# Variants of a nanobody against an organic solvent tolerance-like protein

The target was an organic solvent tolerance-like N-terminal domain-containing protein from Bacteroidota, of which the sequence used may be one domain. The binding site spanned several strands and nearby loops, mixing charged and aromatic side chains.

Target sequence: MKRKLTFLLGLLLCYSLFSKSQTLTSAHFRISDREKGIRSVELNINNTIIIGLNSQGDISYIEEAEGALPDYTSDLEYTDDGGSKLIANQKIEYYDHFDDNKSGKVKWIGGIKIDYNDNFDIHDPKGKIKSIGNIQIKYNNAFDIHDKSGTMKSIGPIQIKYNNVFDIHDPADKVKSIGNVKITYFNAFDAQRLFGKIKSIKGNSKKIYVTK

Starting nanobody (VHH): AVQLQASGGGFVQPGGSLRLSCAASGFVFSTFSMGWFRQAPGKEREFVSAISKQGEKTYYADSVKGRFTISRDNSKNTVYLQMNSLRAEDTATYYCAAGFGFAGFMSSDNEDLYWGQGTQVTVSS

Predicted structure:
Amino acid sequence: MKRKLTFLLGLLLCYSLFSKSQTLTSAHFRISDREKGIRSVELNINNTIIIGLNSQGDISYIEEAEGALPDYTSDLEYTDDGGSKLIANQKIEYYDHFDDNKSGKVKWIGGIKIDYNDNFDIHDPKGKIKSIGNIQIKYNNAFDIHDKSGTMKSIGPIQIKYNNVFDIHDPADKVKSIGNVKITYFNAFDAQRLFGKIKSIKGNSKKIYVTK
Amino acid sequence: AVQLQASGGGFVQPGGSLRLSCAASGFVFSTFSMGWFRQAPGKEREFVSAISKQGEKTYYADSVKGRFTISRDNSKNTVYLQMNSLRAEDTATYYCAAGFGFAGFMSSDNEDLYWGQGTQVTVSS
């Protein structure tokens, strides 16, 4: 009796932990000297699954997380460059043709459900990722009067801010901060050929890190 | 500046060995997957090998499986390619590259990879 009860309790605890919580262990954002907004994002979910998002916010690759988190530096100084992507081996399920504007999109990555803005999300960009498990992804819309509509606003607790009309000396619509990470650019007071290039990235951590 | 400096190329006889190195700077090395590509004269650049961020996973093109071994040392910001049992068809300029996942290493769209300068490997009797 006690042995069977202990086993059942163990199963319930494992089920609860596995099925109810997706934690964003870390996120790596790439930004660009030339382009506005976020170039790509790599999301580490529960230190088990890595999901890569491209500049349009779409899933570009999936892989299993490795056992140790990457080492970080706190600040970066830049001159100039670029890069690309891969797909890992996972059990992936897709929305079928009965799912309207989600048809053919990734639905499950192992136990993590992917959902998308649809016709009922009238103020949000249709077809863009709405959530990864319980991690919500938000986009600036027409009510965000100081930010360009369609740009990524947040990933879970990570808020993303952009230079706006009040940043009069800075390059417009470039990423200003990601959570506590601050990005500065060569601006109107610098040599004209440098304008808009990334000058510094400060505040990187194991949880949120930003590079080019 | 992001820099990838490949070295260790040279002349070697068939059946010989070489070890390529690629030293990285200007980014958090351990947050990127690393790979090797090669390009023979008059041919398109081709994928050789890739290694995950912590080195737990490796992938090889069929033409080099069992002969080449990729490795990395994150404390030295360096990726290596040990090339054994070299053949004439391995003659090429070898390039190292850095990217987030493996997709850019397997895709013809390599726009998101950081590229190193190449090192020449020549296998001839």

Residues are numbered sequentially along each chain, not by an antibody scheme. In the starting model, the binder's CDR1 lay against target H28 and Y209, CDR2 met the loop around target E66, and CDR3 covered the strands bearing target R30 and E42. Each variant was made from the best design so far, called the template, and compared with it. All structures and outcomes here are computed predictions, plausible but untested by experiment.

## 1. F105Q and D112N

Together, the CDR3 edits F105Q and D112N scored below the starting template. Binder D112 had formed a salt bridge with target R39 and a backbone hydrogen bond to target R30, whereas F105 had no stable partner. The variant could not be placed reliably on the target. Loss of the negative charge is a plausible cause, although neither edit was tested alone.

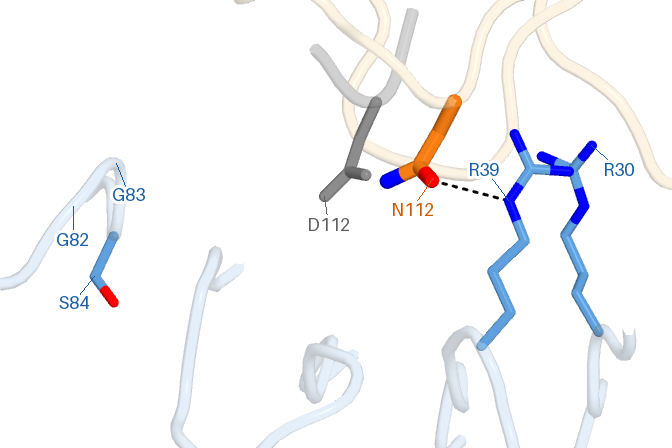
The D112N edit, with the old side chain in gray, the new one in orange, and target R30, R39, G82, G83 and S84 in blue. The close-ups each come from a single predicted structure, whose polar contacts are dashed; the text goes by what most predictions agree on, which may be fewer bonds.

## 2. S52Y

S52Y, in CDR2, was predicted to be damaging. The serine had rested against target E66 and hydrogen-bonded to it, and with tyrosine the binding mode became uncertain. Both side chains carry a hydroxyl, but the bulky ring probably could not fit so close to the target loop.

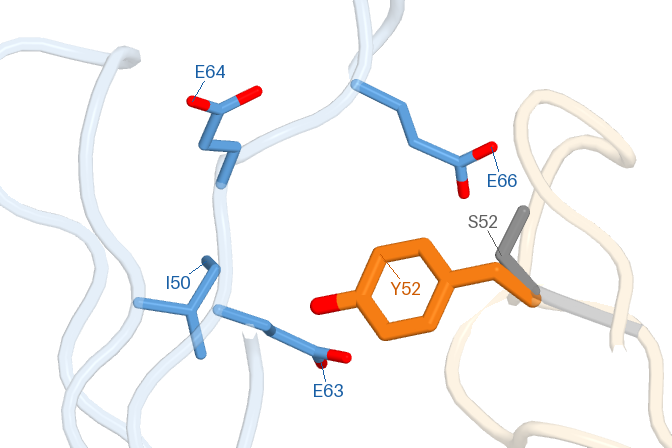
S52Y laid onto the template's pose, with target I50, E63, E64 and E66.

## 3. S30M

The CDR1 variant S30M scored below the template. Binder S30 had made no persistent contact with the target, and the methionine variant gave no dependable complex, so the contacts did not explain the result.

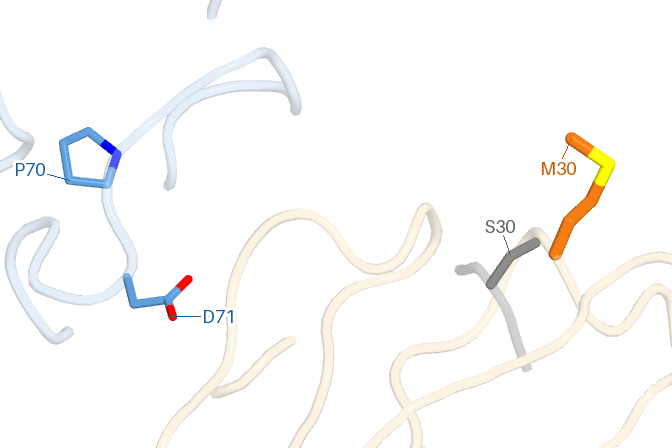
S30M shown with target P70 and D71.

## 4. F32V and E56D

Combining F32V in CDR1 with E56D in CDR2 was predicted to be damaging. Binder F32 had leaned on target H28, while binder E56 lay against target E66 and hydrogen-bonded to the backbone of G67. No well-defined arrangement emerged for the variant. Both edits shortened a side chain, and either might have left a partner out of reach.

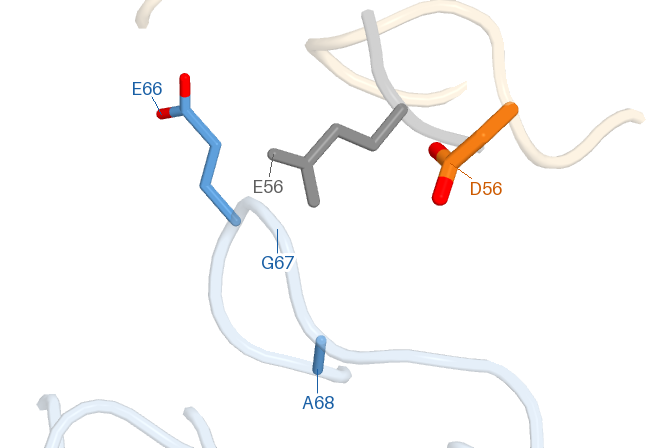
E56D shown with target E66, G67 and A68.

## 5. Y114W

With Y114W in CDR3, the design scored far above the template and replaced it. The tyrosine had lain against target R30, hydrogen-bonding to it and to the backbone of K212. Tryptophan gave up the bond to R30, kept the one to K212, and spread across target R30, T211 and K212. Its larger ring probably covered the nonpolar parts of these side chains more fully.

The binder also shifted, which may have contributed. Its T31 moved from target Y209 to H28, its F32 reached target Y209, and its F100 gained contact with target F29.

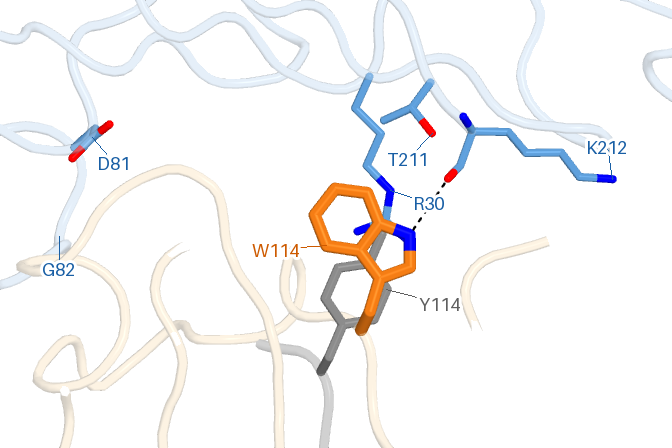
Y114W shown with target R30, D81, G82, T211 and K212.

## 6. L113W

The neighboring edit L113W was predicted to be strongly damaging. Leucine had only grazed target R30, and tryptophan found no lasting partner. The binder moved, so that its F32 left target Y209 for H28 and R30, its T31 lost target H28, and its F100 exchanged target F29 for Y61. The added bulk seemed to disturb the fit that had come with W114.

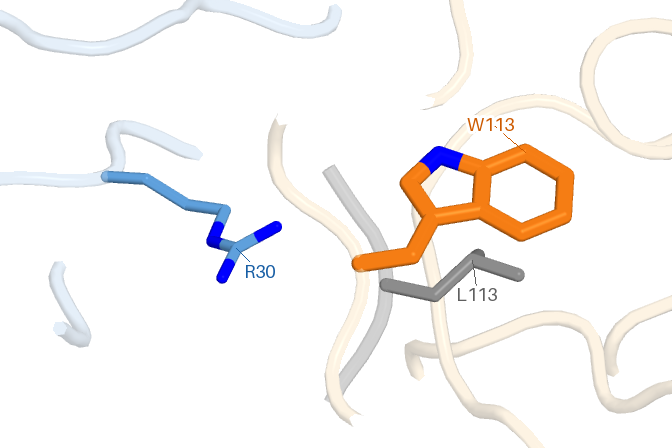
L113W shown with target R30.

## 7. T31L

T31L, in CDR1, was predicted to be advantageous and was carried forward. In the template, threonine had touched only target H28, whereas leucine contacted both H28 and Y209. A longer, nonpolar side chain appeared well suited to bridging these aromatic rings.

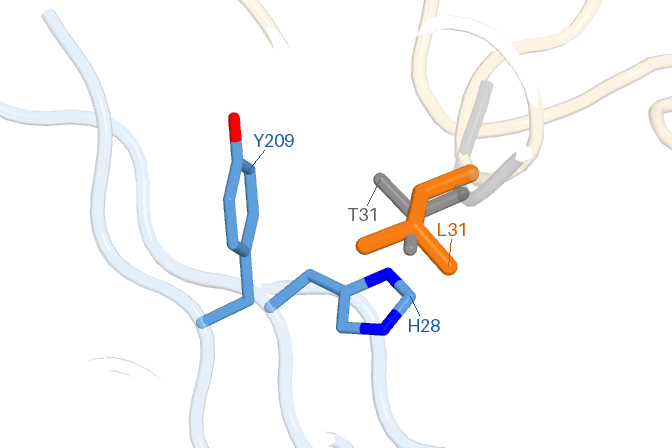
T31L shown with target H28 and Y209.

## 8. D112Y

The CDR3 variant D112Y scored far below the template. By this stage, the aspartate formed salt bridges with target R30 and R39, a hydrogen bond to S40 and a backbone hydrogen bond to R30. With tyrosine, the binder's placement was unresolved. A large neutral ring cannot pair with arginines as a carboxylate does, and a need for that charge would also fit the earlier variant containing D112N.

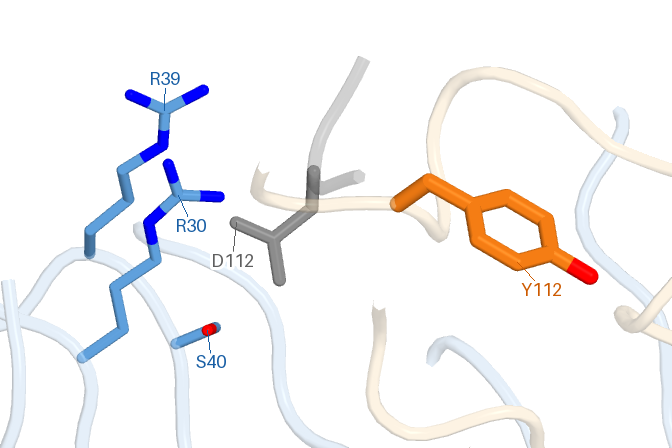
D112Y laid onto the template's pose, with target R30, R39 and S40.

## 9. F32H

In CDR1, F32H was predicted to be severely damaging. Histidine replaced the phenylalanine's packing against target Y209 with a hydrogen bond. Binder F100 gained contact with Y209, but binder V28 lost its backbone hydrogen bond to that residue, and D112 lost its salt bridge to target R30 and its bond to S40. The smaller, polar ring was apparently a poor substitute for nonpolar contact.

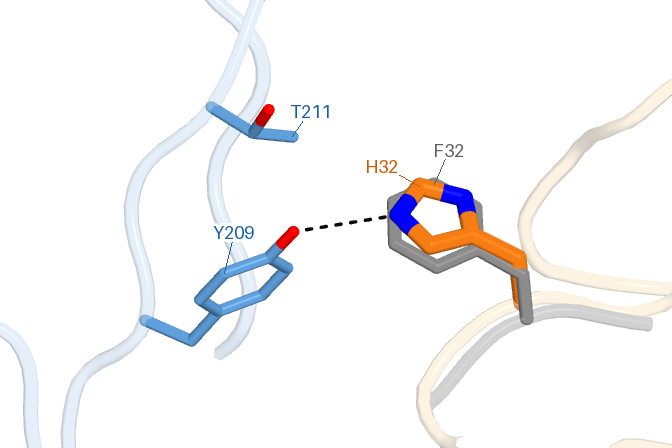
F32H shown with target Y209 and T211.

## 10. F100S

F100S, in CDR3, scored far below the template. The phenylalanine had nestled among target H28, F29, R30, E42 and T211, and the serine variant had no trustworthy docked structure. Serine is too small to span this surface, so the edit probably removed a central anchor.

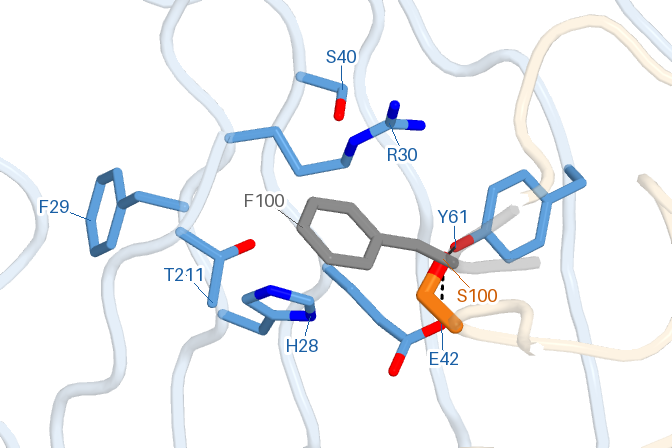
F100S shown with target H28, F29, R30, S40, E42, Y61 and T211.

## 11. E56R and F102R

The pairing of E56R in CDR2 and F102R in CDR3 was predicted to be highly damaging. Binder E56 had engaged target E66 and G67, and F102 had made a backbone hydrogen bond to target E63. Arginines might seem to complement these acidic surroundings, yet the variant adopted no clear binding mode. The effects of the two edits could not be separated.

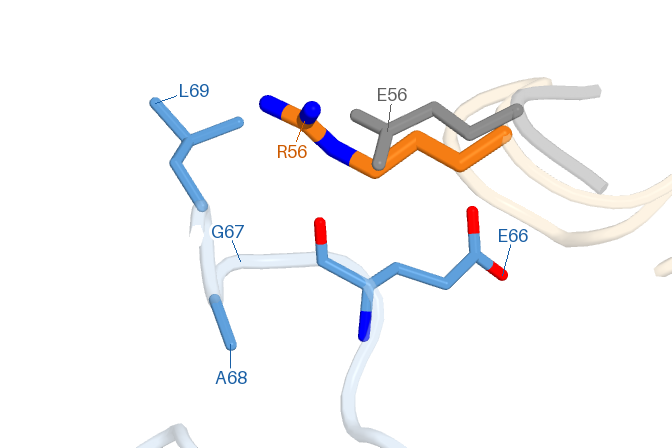
E56R shown with target E66, G67, A68 and L69.

## 12. E56G

As a single edit, E56G scored far below the template. Glycine kept the backbone hydrogen bond to target E66 and removed the nearby like charge, but lost the packing against E66 and the bond to the G67 backbone. Binder W114 also lost its hydrogen bond to target K212. The glutamate's contacts seemed to outweigh any repulsion, though glycine may also have loosened CDR2.

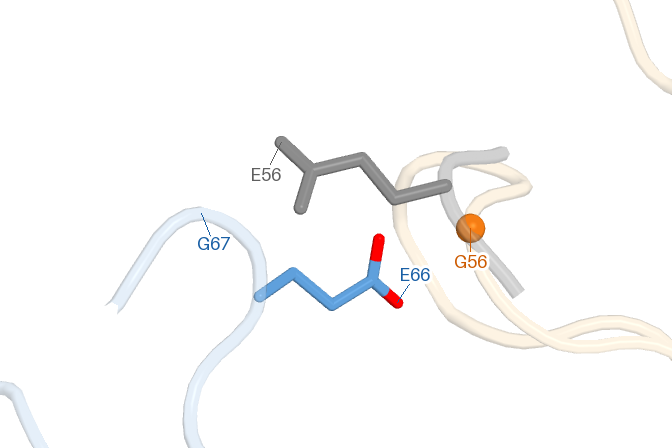
E56G shown with target E66 and G67.

## 13. F102L and M106L

The CDR3 variant carrying F102L and M106L scored above the template, and both edits were kept. L102 preserved the backbone hydrogen bond to target E63, which does not require an aromatic side chain. Binder M106 had touched target Y78, whereas L106 had no consistent partner, and binder G101 lost a backbone hydrogen bond to target Y61. These changes did not account for the gain, and neither edit could be credited alone.

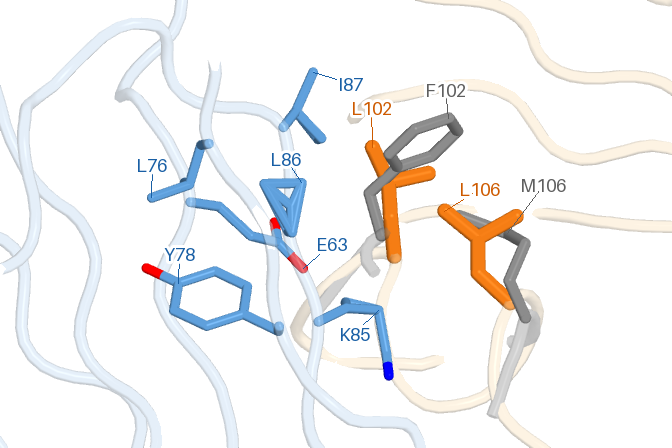
F102L and M106L shown with target E63, L76, Y78, K85, L86 and I87.

## 14. W114E

W114E was predicted to be strongly damaging. Glutamate formed salt bridges with target R30 and R39, but gave up the tryptophan's packing across R30, T211 and K212 and its bond to the K212 backbone. Binder F32 also parted from target Y209, and G101 lost its backbone bond to target E42. At this CDR3 position, broad ring contact appeared to matter more than complementary charge.

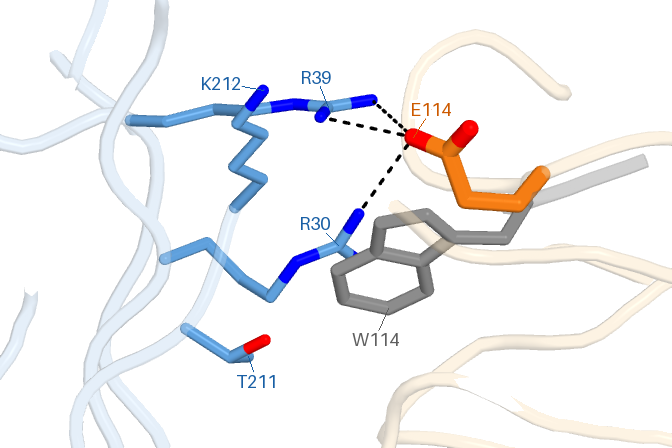
W114E shown with target R30, R39, T211 and K212.

## 15. E56Y and G101E

With E56Y in CDR2 and G101E in CDR3, the design scored far below the template. Binder E56 had held the target loop at E66 and G67, and the G101 backbone had hydrogen-bonded to target E42. The variant's position on the target was uncertain. Tyrosine may have disrupted the loop contacts, or the new glutamate may have crowded and repelled E42, but neither edit was isolated.

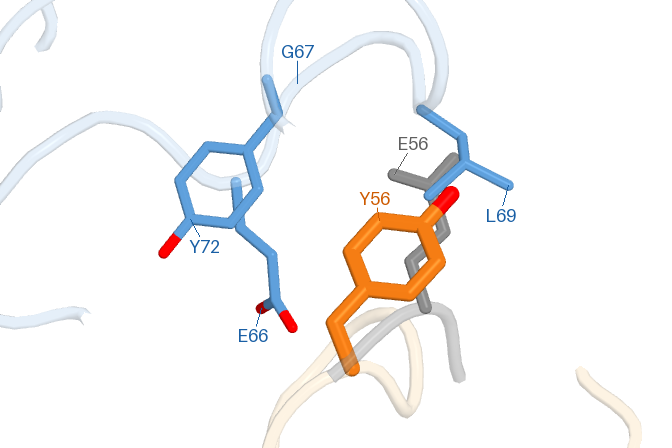
E56Y shown with target E66, G67, L69 and Y72.

## 16. F32Y

The CDR1 edit F32Y was predicted to be severely damaging. Phenylalanine had rested on target Y209, while tyrosine only brushed target T211 and K212. Binder G101 lost its bond to target E42, and D112 lost its salt bridge to target R30 and its bond to S40. Taken with F32H, this suggested that a polar group on the ring fitted poorly here.

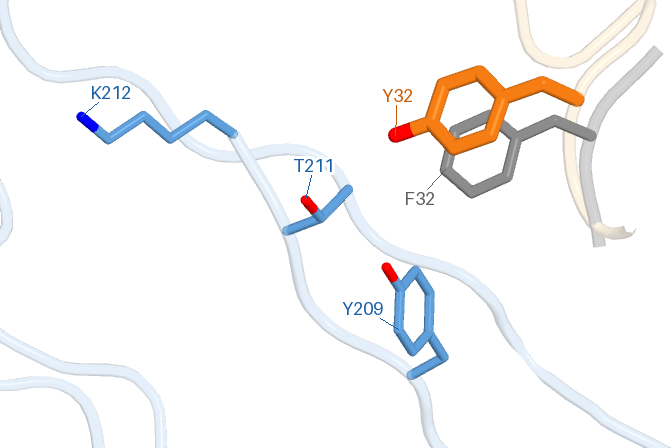
F32Y shown with target Y209, T211 and K212.

## 17. W114Y

W114Y, which restored the starting residue, scored below the template. Tyrosine retained contact with target R30 and K212, including the hydrogen bond to the K212 backbone, but no longer reached T211. Binder F100 gained contact with target Y209, apparently without making up the difference. The result again pointed to the value of the wider tryptophan ring.

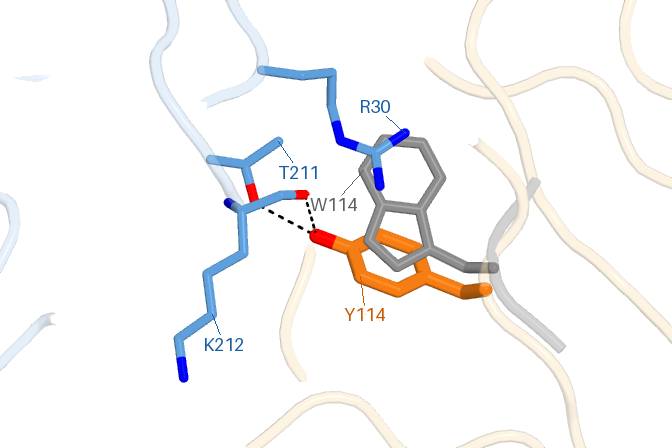
W114Y shown with target R30, T211 and K212.

## Final design and the target's preferences

The best design was variant 13, which carried T31L, F102L, M106L and Y114W. It scored far above the starting design, and its interface was predicted with confidence.

Final nanobody: AVQLQASGGGFVQPGGSLRLSCAASGFVFSLFSMGWFRQAPGKEREFVSAISKQGEKTYYADSVKGRFTISRDNSKNTVYLQMNSLRAEDTATYYCAAGFGLAGFLSSDNEDLWWGQGTQVTVSS

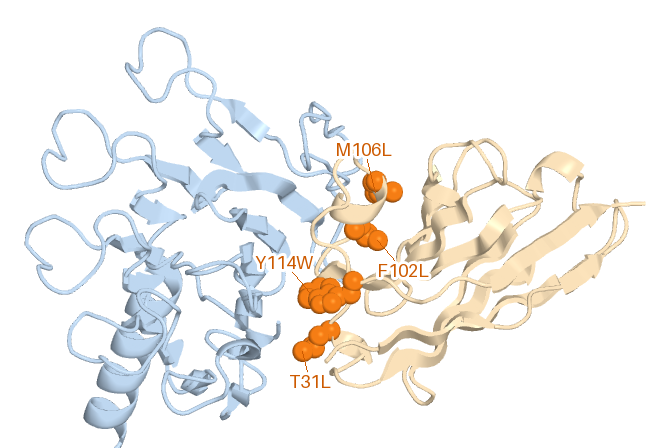
The whole final complex, with the target in pale blue, the binder in pale orange and the side chains that differ from the start as orange spheres.

In CDR3, the predictions favored phenylalanine at binder position 100, covering the strands around target H28 to R30, and aspartate at 112, pairing with target R30 and R39. At 114 they preferred tryptophan, spanning target R30, T211 and K212, to tyrosine and especially to glutamate. Leucines at 102 and 106 were supported only as a pair. In CDR1, they favored nonpolar side chains, with L31 against target H28 and Y209 and F32 against Y209. In CDR2, they favored a small serine at 52 and glutamate at 56 against the target's E66 loop. Backbone hydrogen bonds from binder residues 53 to 56 and 101 to 103, and a salt bridge from binder K53 to target E42, also supported the modelled interface.

The predictions argued against polar rings at binder position 32, bulky rings at 52, 112 or 113, methionine at 30, and cutting back the side chain at 56 or 100. They also disfavored giving up close packing for a seemingly better match of charges.